Scientist: This site poses a mixed chemical problem. The target surface carries many acids, E5, E6, E28, E29, E34 and E52, but among them sit greasy or aromatic residues such as I4, L7, I8 and Y32. A binder has to answer the charge without leaving the oily patches bare. The target is a BrnT family toxin from the Terrabacteria group, and the binder is a nanobody. BrnT proteins are the toxin half of a bacterial toxin-antitoxin pair. Here are the two chains, each numbered sequentially.

Target: MLYIEELIWDERNIEHIAMHTISRDEVEEVCYSEPLVRRARNELLAVYGQTESGRYLMVFLARRGRGIYYPVTARNMVDSERKAYHRAKGR

Starting nanobody: EVQLAESGGGLVEPGGSLRLSCAASGRTEEIYRSGWGRQAPGKQRELVATISNSGSTNYVDSVKGRFTISRDNAKNTVYLQMNSLKPEDTAVYYCNAVSDISNGRSRFSWGQGTQVTVSS

The two are predicted to dock like this:
């Protein structure tokens, strides 16, 4: 599991993620809830999880140090991703 | 930095109630979101409830209508009122806080936990 101690926020990533109707709080909820993690392009990590309200999100993180990550973007999972997520979490 | 101390855990019968407290100390002015998580034996830790500086609250579905999170800003204390307790609620309950430390970083802090046991 990914160990996240700190997330780095600036105006750029907050505004970019908000364009997908996703808040800083929702990203933190996903990262905090023992998410499913996969490697993605450009050295990013794709982090799959649910918010407290039940939204299924995918968050893309760039590593900035040990335990320190920068959320680059986030979006809702599509149906196939939600199904795969449930299968992985059920195990 | 922030230190969190939980209290109020214990042994309770199904249907009973408990009130957990989380006292924050240190750089508490940096906290913008507080909450409770729990970890049952052999399971991963899960979030239970959160409260923001504006007082906005969120709960996971399994506790909605039974648990209430609240805050006393004068005491830097967050509470979790747990009603209608079930054996499934048995876990170590951890207080947490998200702080906005300098340079736009958010830092996750956790307490050491308090045991809640709901015996059948």
């Amino acid at each position: 599991m990914l160990y996240i101690e700190e997330l780095i926020w600036d105006e750029r990533n907050i505004e970019h993620i908000a364009m997908h109707t996703i808040s800083r709080d929702e990203v933190e909820e996903v990262c905090y809830s023992e998410p499913l993690v996969r490697r993605a392009r450009n050295e990013l990590l794709a982090v799959y999880g649910q918010t407290e309200s039940g939204r299924y999100l995918m968050v893309f993180l760039a590593r900035r140090g040990r335990g320190i990550y920068y959320p680059v973007t986030a979006r809702n999972m599509v149906d196939s991703e939600r199904k795969a997520y449930h299968r992985a979490k059920g195990r | 930095e922030v230190q969190l101390a939980e209290s109020g855990g214990g042994l309770v019968e199904p249907g009973g109630s408990l009130r957990l407290s989380c006292a924050a100390s240190g750089r508490t002015e940096e906290i913008y979101r507080s909450g409770w998580g729990r970890q049952a034996p052999g399971k991963q830790r899960e979030l239970v409830a959160t409260i923001s500086n504006s007082g906005s609250t969120n709960y996971v579905d399994s506790v909605k209508g039974r648990f209430t999170i609240s805050r006393d800003n004068a005491k830097n204390t967050v509470y979790l009122q747990m009603n209608s307790l079930k054996p499934e609620d048995t876990a170590v309950y951890y207080c947490n806080a998200v702080s906005d430390i300098s340079n736009g970083r958010s830092r996750f802090s956790w307490g050491q936990g308090t045991q809640v046991t709901v015996s059948s």

Colleague: One caution first: the structures and the verdicts alike are a prediction model's reading of the interface, and nothing here is a laboratory measurement. In the starting model, CDR3 does much of the work. Its backbone pairs with the target's at three places: G104 with W9, S106 with L7, and F108 with E5. Arginines at 33, 105 and 107 face target acids.

Scientist: Start with R107P, near the end of CDR3. What does that arginine do?

Colleague: R107 lies against target E6 and forms a salt bridge with it. The R107P mutant is predicted to be strongly deleterious, so the starting design remains the incumbent. The model doesn't settle on a placement for P107, so there are no new contacts to read. The likely reason is charge: proline can't pair with an acid.

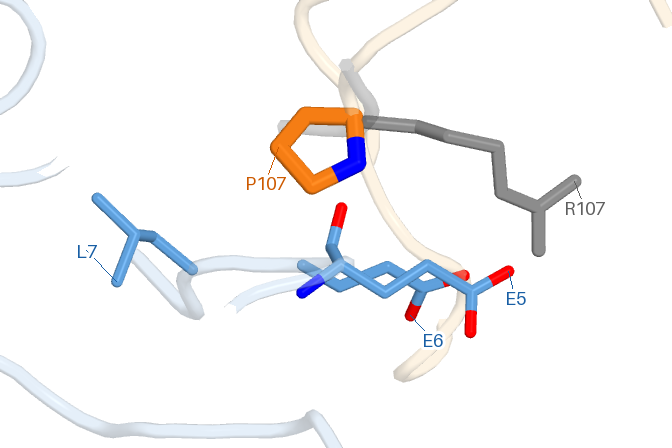
Close-up of R107P laid onto the earlier design's pose, with the old side chain in gray, the new one in orange and target E5, E6 and L7 in blue. In every panel, a dashed line is a polar contact in that particular model; the text counts only contacts that most of the models share.

Scientist: Two positions earlier, R105Y puts an aromatic ring in place of another CDR3 arginine. What is at stake there?

Colleague: R105 also makes a salt bridge with target E6. This mutant underperforms the incumbent in silico, by a plain margin rather than a large one, and isn't carried forward. Y105 has no reliably modelled contacts. Tyrosine is polar and can be a good interface residue, but it has no positive charge to offer E6, which probably counts against it.

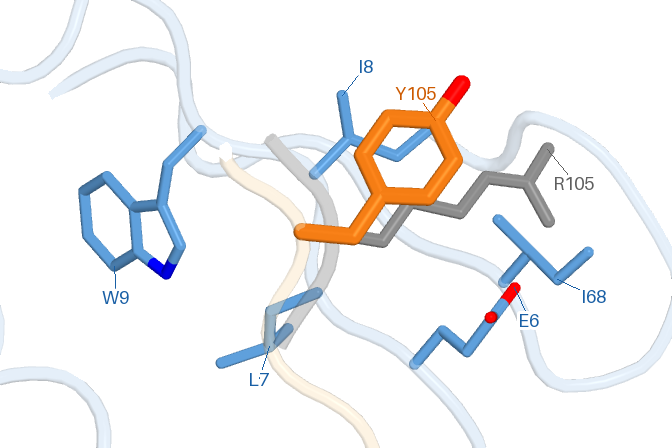
Close-up of R105Y with target E6, L7, I8, W9 and I68.

Scientist: Now a double mutant, R33L+T50G, which changes CDR1 and CDR2 together. What do those two residues hold?

Colleague: R33 forms a salt bridge with target D25, while T50 hydrogen-bonds to target E52 and rests against it. Together the substitutions are expected to hurt, plainly, and the incumbent stands. Neither new residue is placed with confidence. Both changes remove polar groups that meet target acids, a plausible cause, but the pair can't tell us which loss matters more.

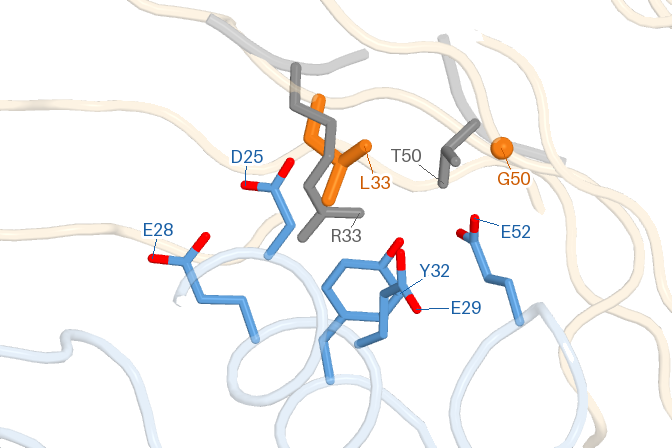
Close-up of R33L+T50G with target D25, E28, E29, Y32 and E52.

Scientist: Back to position 105, this time with R105E. The side chain stays polar and charged, but the sign flips.

Colleague: The residue being replaced is still the arginine that pairs with target E6. R105E is predicted to be strongly deleterious, and the incumbent is unchanged. No dependable contacts emerge for E105. The inference is simple: an acid facing an acid should repel, whereas tyrosine at this position merely lacks the charge.

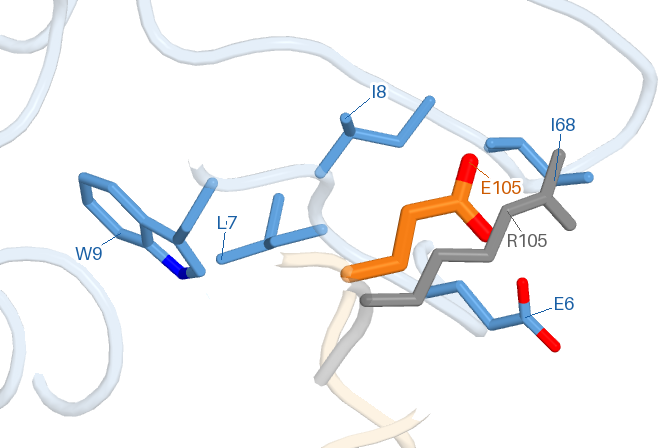
Close-up of R105E laid onto the earlier design's pose, with target E6, L7, I8, W9 and I68.

Scientist: What about R33T, alone this time? Threonine is smaller and still polar.

Colleague: It removes the same CDR1 salt bridge to target D25, with T50 left in place. The mutant plainly underperforms the incumbent in silico and is dropped. T33 isn't confidently positioned. Since this is a single substitution, the drop belongs to position 33, and the lost positive charge is the likeliest explanation.

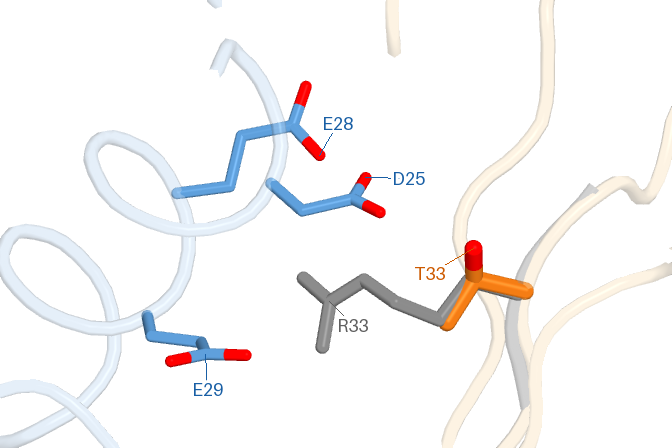
Close-up of R33T laid onto the earlier design's pose, with target D25, E28 and E29.

Scientist: Next, N58F+Y59F in CDR2. One substitution swaps a small amide for a ring, and the other just strips a hydroxyl from a tyrosine.

Colleague: N58 rests against target E52, and Y59 makes only marginal contact with the same residue. This double mutant is predicted to be beneficial, a plain gain, and becomes the new incumbent. F58 still lies against E52, F59 has no lasting contact with the target, and binder S106 picks up a hydrogen bond to target R24. These contacts don't really explain the gain, and neither substitution can claim it alone.

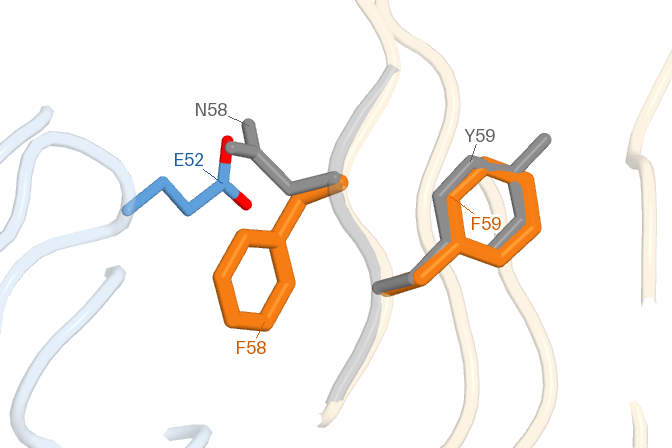
Close-up of N58F+Y59F, with the old binder laid onto the new pose and target E52 drawn.

Scientist: With F58 and F59 in place, consider G35L at the end of CDR1. Glycine has no side chain, so is there anything to lose?

Colleague: Very little, as G35 only grazes target Y32. The G35L mutant outperforms the incumbent in silico, again plainly, and takes its place. L35 now lies against target Y32, and binder R33 gains a hydrogen bond to that tyrosine, while binder N96 loses its contact there. A likely reason is that leucine offers greasy surface to an aromatic ring where glycine offers almost none.

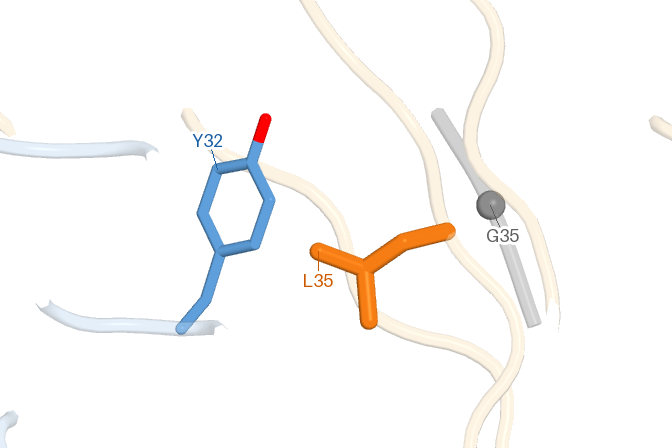
Close-up of G35L with target Y32.

Scientist: Back to CDR3 with R107Y. Could a large aromatic residue do the arginine's job?

Colleague: In the current incumbent, R107 still lies against target E6 and holds its salt bridge. The tyrosine mutant is expected to hurt badly, so L35, F58 and F59 go forward without it. Y107 can't be placed with confidence. As with proline, the positive charge is gone, and size doesn't seem to make up for it.

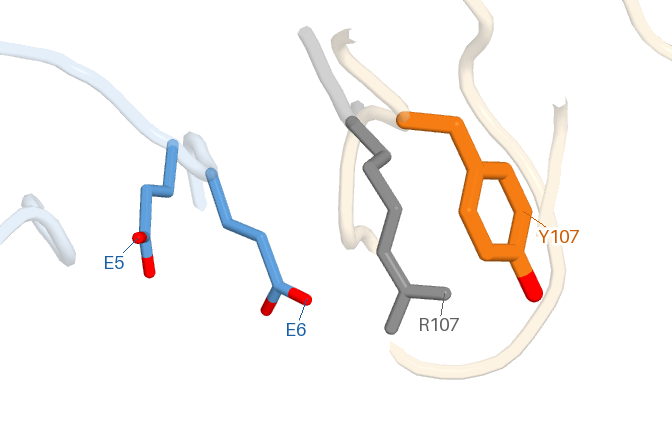
Close-up of R107Y laid onto the earlier design's pose, with target E5 and E6.

Scientist: Then R33L+D100E. The first substitution removes a charge, and the second keeps the charge but lengthens the side chain.

Colleague: R33 is busier in this incumbent than it was at the start. It forms salt bridges with target E29 and E52, and it both touches and hydrogen-bonds to target Y32. D100, in CDR3, makes a salt bridge with target R24. The double mutant is predicted to be strongly deleterious and is set aside. Neither replacement has a trustworthy placement. Losing the arginine's charge probably contributes, as R33T suggested, but the share owed to D100E stays unknown.

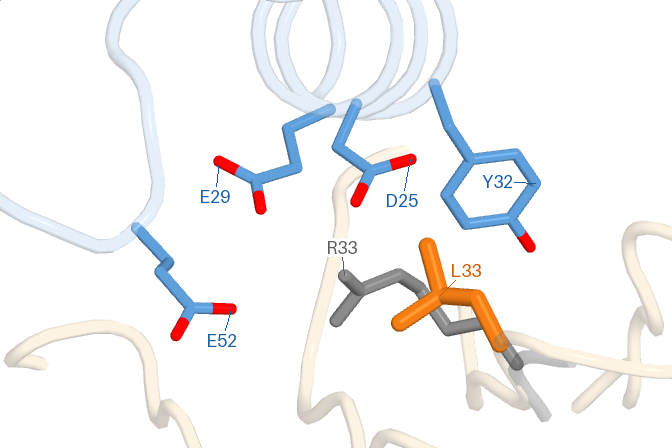
Close-up of R33L, from the R33L+D100E mutant, with target D25, E29, Y32 and E52.

Scientist: F108Q replaces a large hydrophobic residue in CDR3 with a polar amide. What does the phenylalanine touch?

Colleague: Its ring lies against target I4, E5, L7 and Y32, and its backbone pairs with that of E5. F108Q is predicted to be strongly beneficial and becomes the incumbent. Q108 keeps the backbone pairing, sits against target Y3 and Y32, and its side chain hydrogen-bonds to the backbone of I4. Binder R33 shifts from target Y32 towards E29 and S33, the backbone of binder S106 gains a hydrogen bond to Y32, and L35 loses its contact with Y32. The likely advantage is that an amide can form a hydrogen bond that a phenyl ring can't.

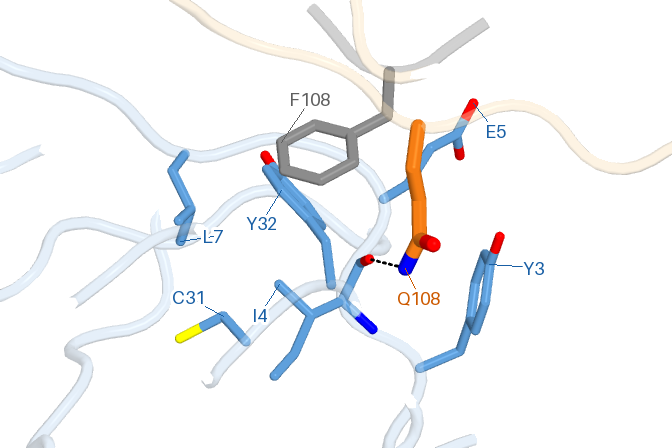
Close-up of F108Q with target Y3, I4, E5, L7, C31 and Y32.

Scientist: With Q108 in place, does R107T look any different from the earlier changes at 107? Threonine is small and can hydrogen-bond.

Colleague: The arginine's role hasn't changed: it touches target E6 and forms a salt bridge with it. R107T underperforms the incumbent by a wide margin in silico, so R107 stays. This time the new residue is placed, and T107's side chain hydrogen-bonds to the backbone of target E5. Meanwhile binder S106 loses its contact with target Y32. One new hydrogen bond apparently doesn't repay a lost charge pair.

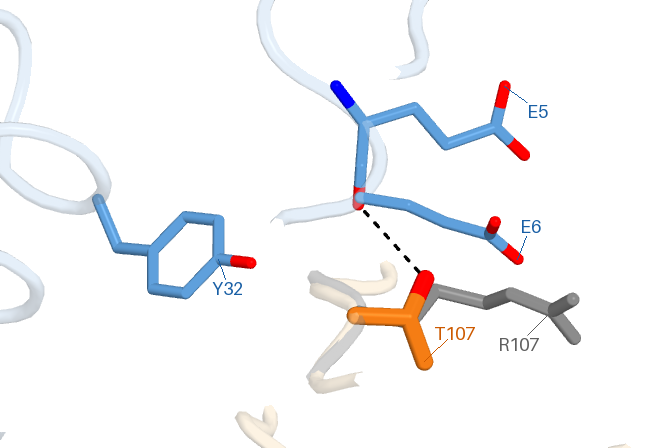
Close-up of R107T with target E5, E6 and Y32.

Scientist: F58N puts the original asparagine back in CDR2 but leaves F59 alone. What should I watch?

Colleague: Watch target E52, which F58 rests against. The mutant is predicted to be neutral, so the incumbent keeps F58. N58 also lies against E52 and adds a hydrogen bond to it. Perhaps the amide's polarity offsets the lost ring. In this background, at least, the phenylalanine has no clear advantage.

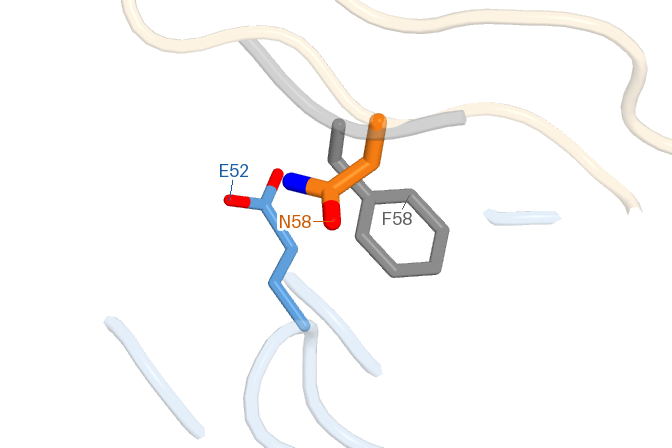
Close-up of F58N with target E52.

Scientist: And R107N? Asparagine is polar and closer to arginine in character than proline is.

Colleague: It replaces the same contact and salt bridge with target E6. The substitution is expected to hurt severely, and the incumbent is retained. N107 does still touch E6, but without the salt bridge, and binder S106 again loses its contact with target Y32. Touching the acid seems not to be enough, and a positive charge is probably what this position needs.

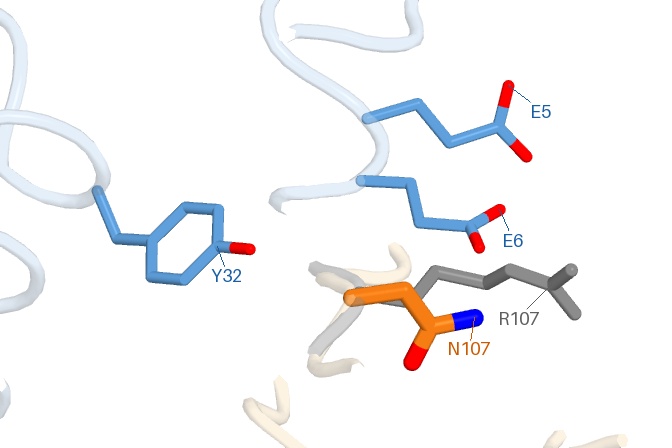
Close-up of R107N with target E5, E6 and Y32.

Scientist: Now N103Q+S106K, both in CDR3. A lysine at 106 would at least bring a positive charge near target E28.

Colleague: N103 makes only slight contact with target W9, but S106 is heavily engaged. It pairs backbone to backbone with L7, hydrogen-bonds to E28 and Y32, and lies against Y32, all on the target. The double mutant is predicted to be strongly deleterious and goes no further. Neither new side chain is confidently placed. Lysine is much larger than serine and may not fit where S106 sits, though the pairing with N103Q prevents a firm assignment.

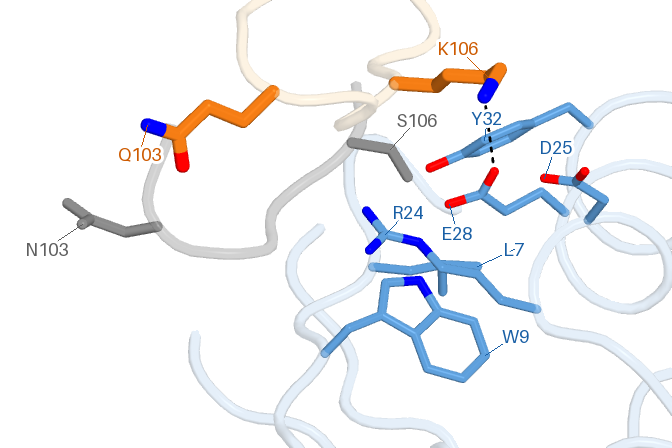
Close-up of N103Q+S106K with target L7, W9, R24, D25, E28 and Y32.

Scientist: F58Y keeps the ring in CDR2 and adds a hydroxyl. Does target E52 make use of it?

Colleague: F58 simply rests against E52, and the tyrosine mutant comes out level with the incumbent in silico, so nothing changes hands. Y58 lies against E52 as well, with no hydrogen bond modelled. The two rings are close in size, which fits the similar result.

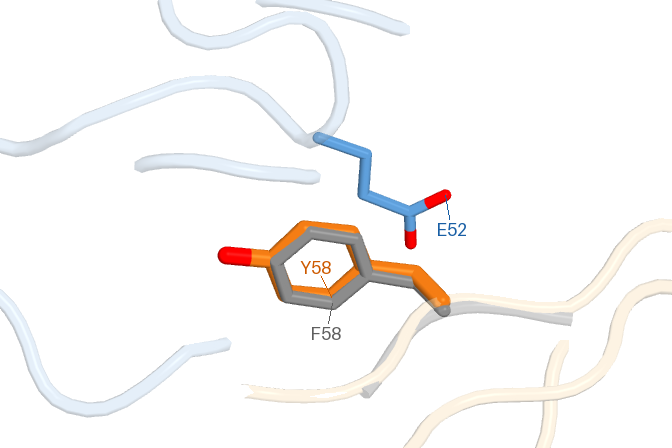
Close-up of F58Y with target E52.

Scientist: G104K adds a long, charged side chain at a CDR3 glycine. What does G104 contribute?

Colleague: Its backbone pairs with that of target W9. The mutant is predicted to be neutral, and the incumbent stays as it is. K104 keeps the backbone pairing, and the backbone of neighboring N103 gains a hydrogen bond to target R24. The lysine side chain itself has no modelled contact, so its charge probably adds little.

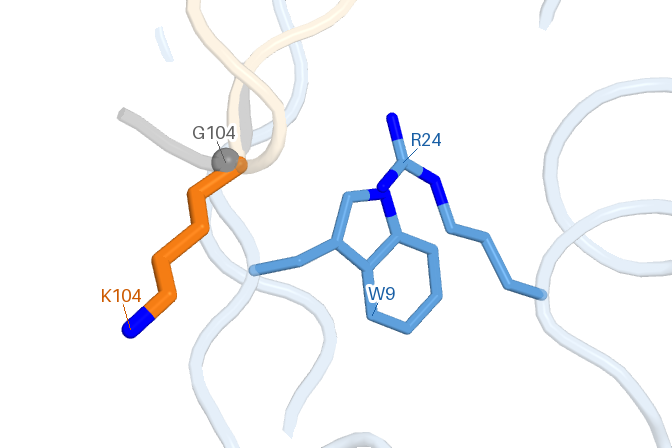
Close-up of G104K with target W9 and R24.

Scientist: Q108R is next. Arginine can hydrogen-bond as glutamine does, and it brings a charge.

Colleague: Q108 touches target Y3 and Y32, hydrogen-bonds through its side chain to the backbone of I4, and pairs through its own backbone with E5. Q108R is expected to be neutral, so glutamine stays. R108 keeps the E5 pairing, the I4 hydrogen bond and the Y32 contact. It adds a hydrogen bond to the backbone of C31 and a salt bridge with E34, but gives up Y3. Nearby framework contacts rearrange too. The two side chains may do equally well because both are polar and can hydrogen-bond here.

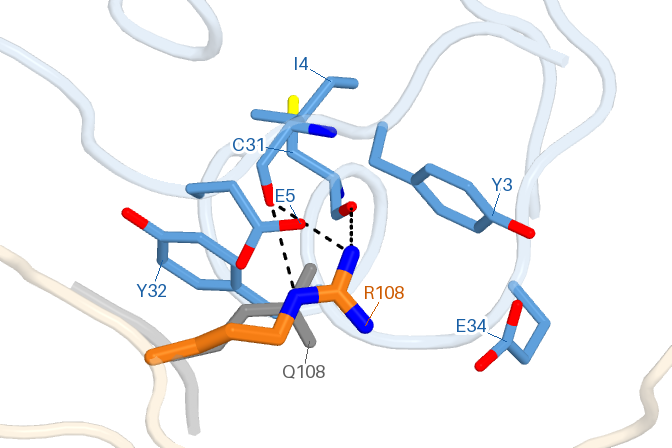
Close-up of Q108R with target Y3, I4, E5, C31, Y32 and E34.

Scientist: Which design stands at the end?

Colleague: The one carrying G35L+N58F+Y59F+F108Q. It is predicted to be far better than the start, with a confidently modelled interface, though whether it binds is unknown.

Final nanobody: EVQLAESGGGLVEPGGSLRLSCAASGRTEEIYRSLWGRQAPGKQRELVATISNSGSTFFVDSVKGRFTISRDNAKNTVYLQMNSLKPEDTAVYYCNAVSDISNGRSRQSWGQGTQVTVSS

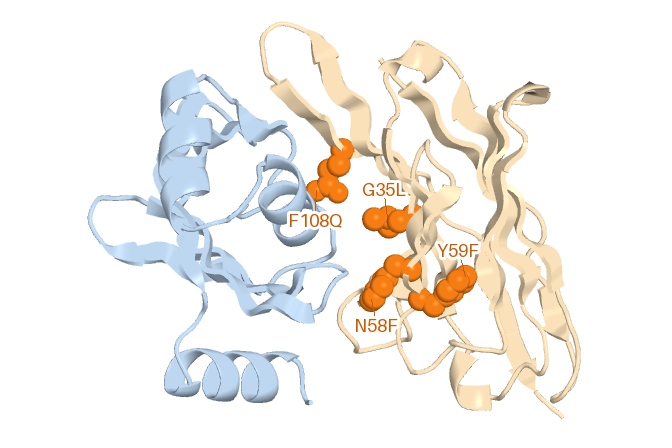
The whole final complex, with the target in pale blue, the binder in pale orange and the side chains that differ from the start as orange spheres.

Scientist: So what does this target want from a binder?

Colleague: Above all, the predictions favor positive charge facing its acids. Binder R107, against target E6, is the clearest case: proline, tyrosine, threonine and asparagine are all strongly deleterious there. R105 faces E6 too, where tyrosine hurts and glutamate hurts more. R33 also appears worth keeping, since threonine alone is deleterious, and both mutants with leucine there do poorly, though each carries a second substitution.

Scientist: And the positions that aren't about charge?

Colleague: At 108, the predictions favor a polar side chain that can hydrogen-bond to the target's backbone. Glutamine far outperforms phenylalanine, and arginine matches glutamine. At 35, leucine beats glycine, although its contact with target Y32 disappears once Q108 arrives, so the reason is less certain than the gain. Position 58 accepts asparagine, phenylalanine or tyrosine about equally in the later background, so the earlier gain from N58F+Y59F remains unexplained. Position 104 tolerates lysine while its backbone pairing with W9 holds.

Scientist: What should a designer avoid?

Colleague: Avoid neutral residues at 107, an acid at 105, and the loss of arginine at 33. Be wary of a bulky residue at 106, where serine is closely engaged, but hold that loosely, because lysine was only tried alongside N103Q. T50 and D100 are also open questions, as each was changed only together with R33. The broader lesson is that a new contact doesn't guarantee a better design: T107 gains a hydrogen bond and still falls far behind, because, we infer, it can't replace the charge pair with E6.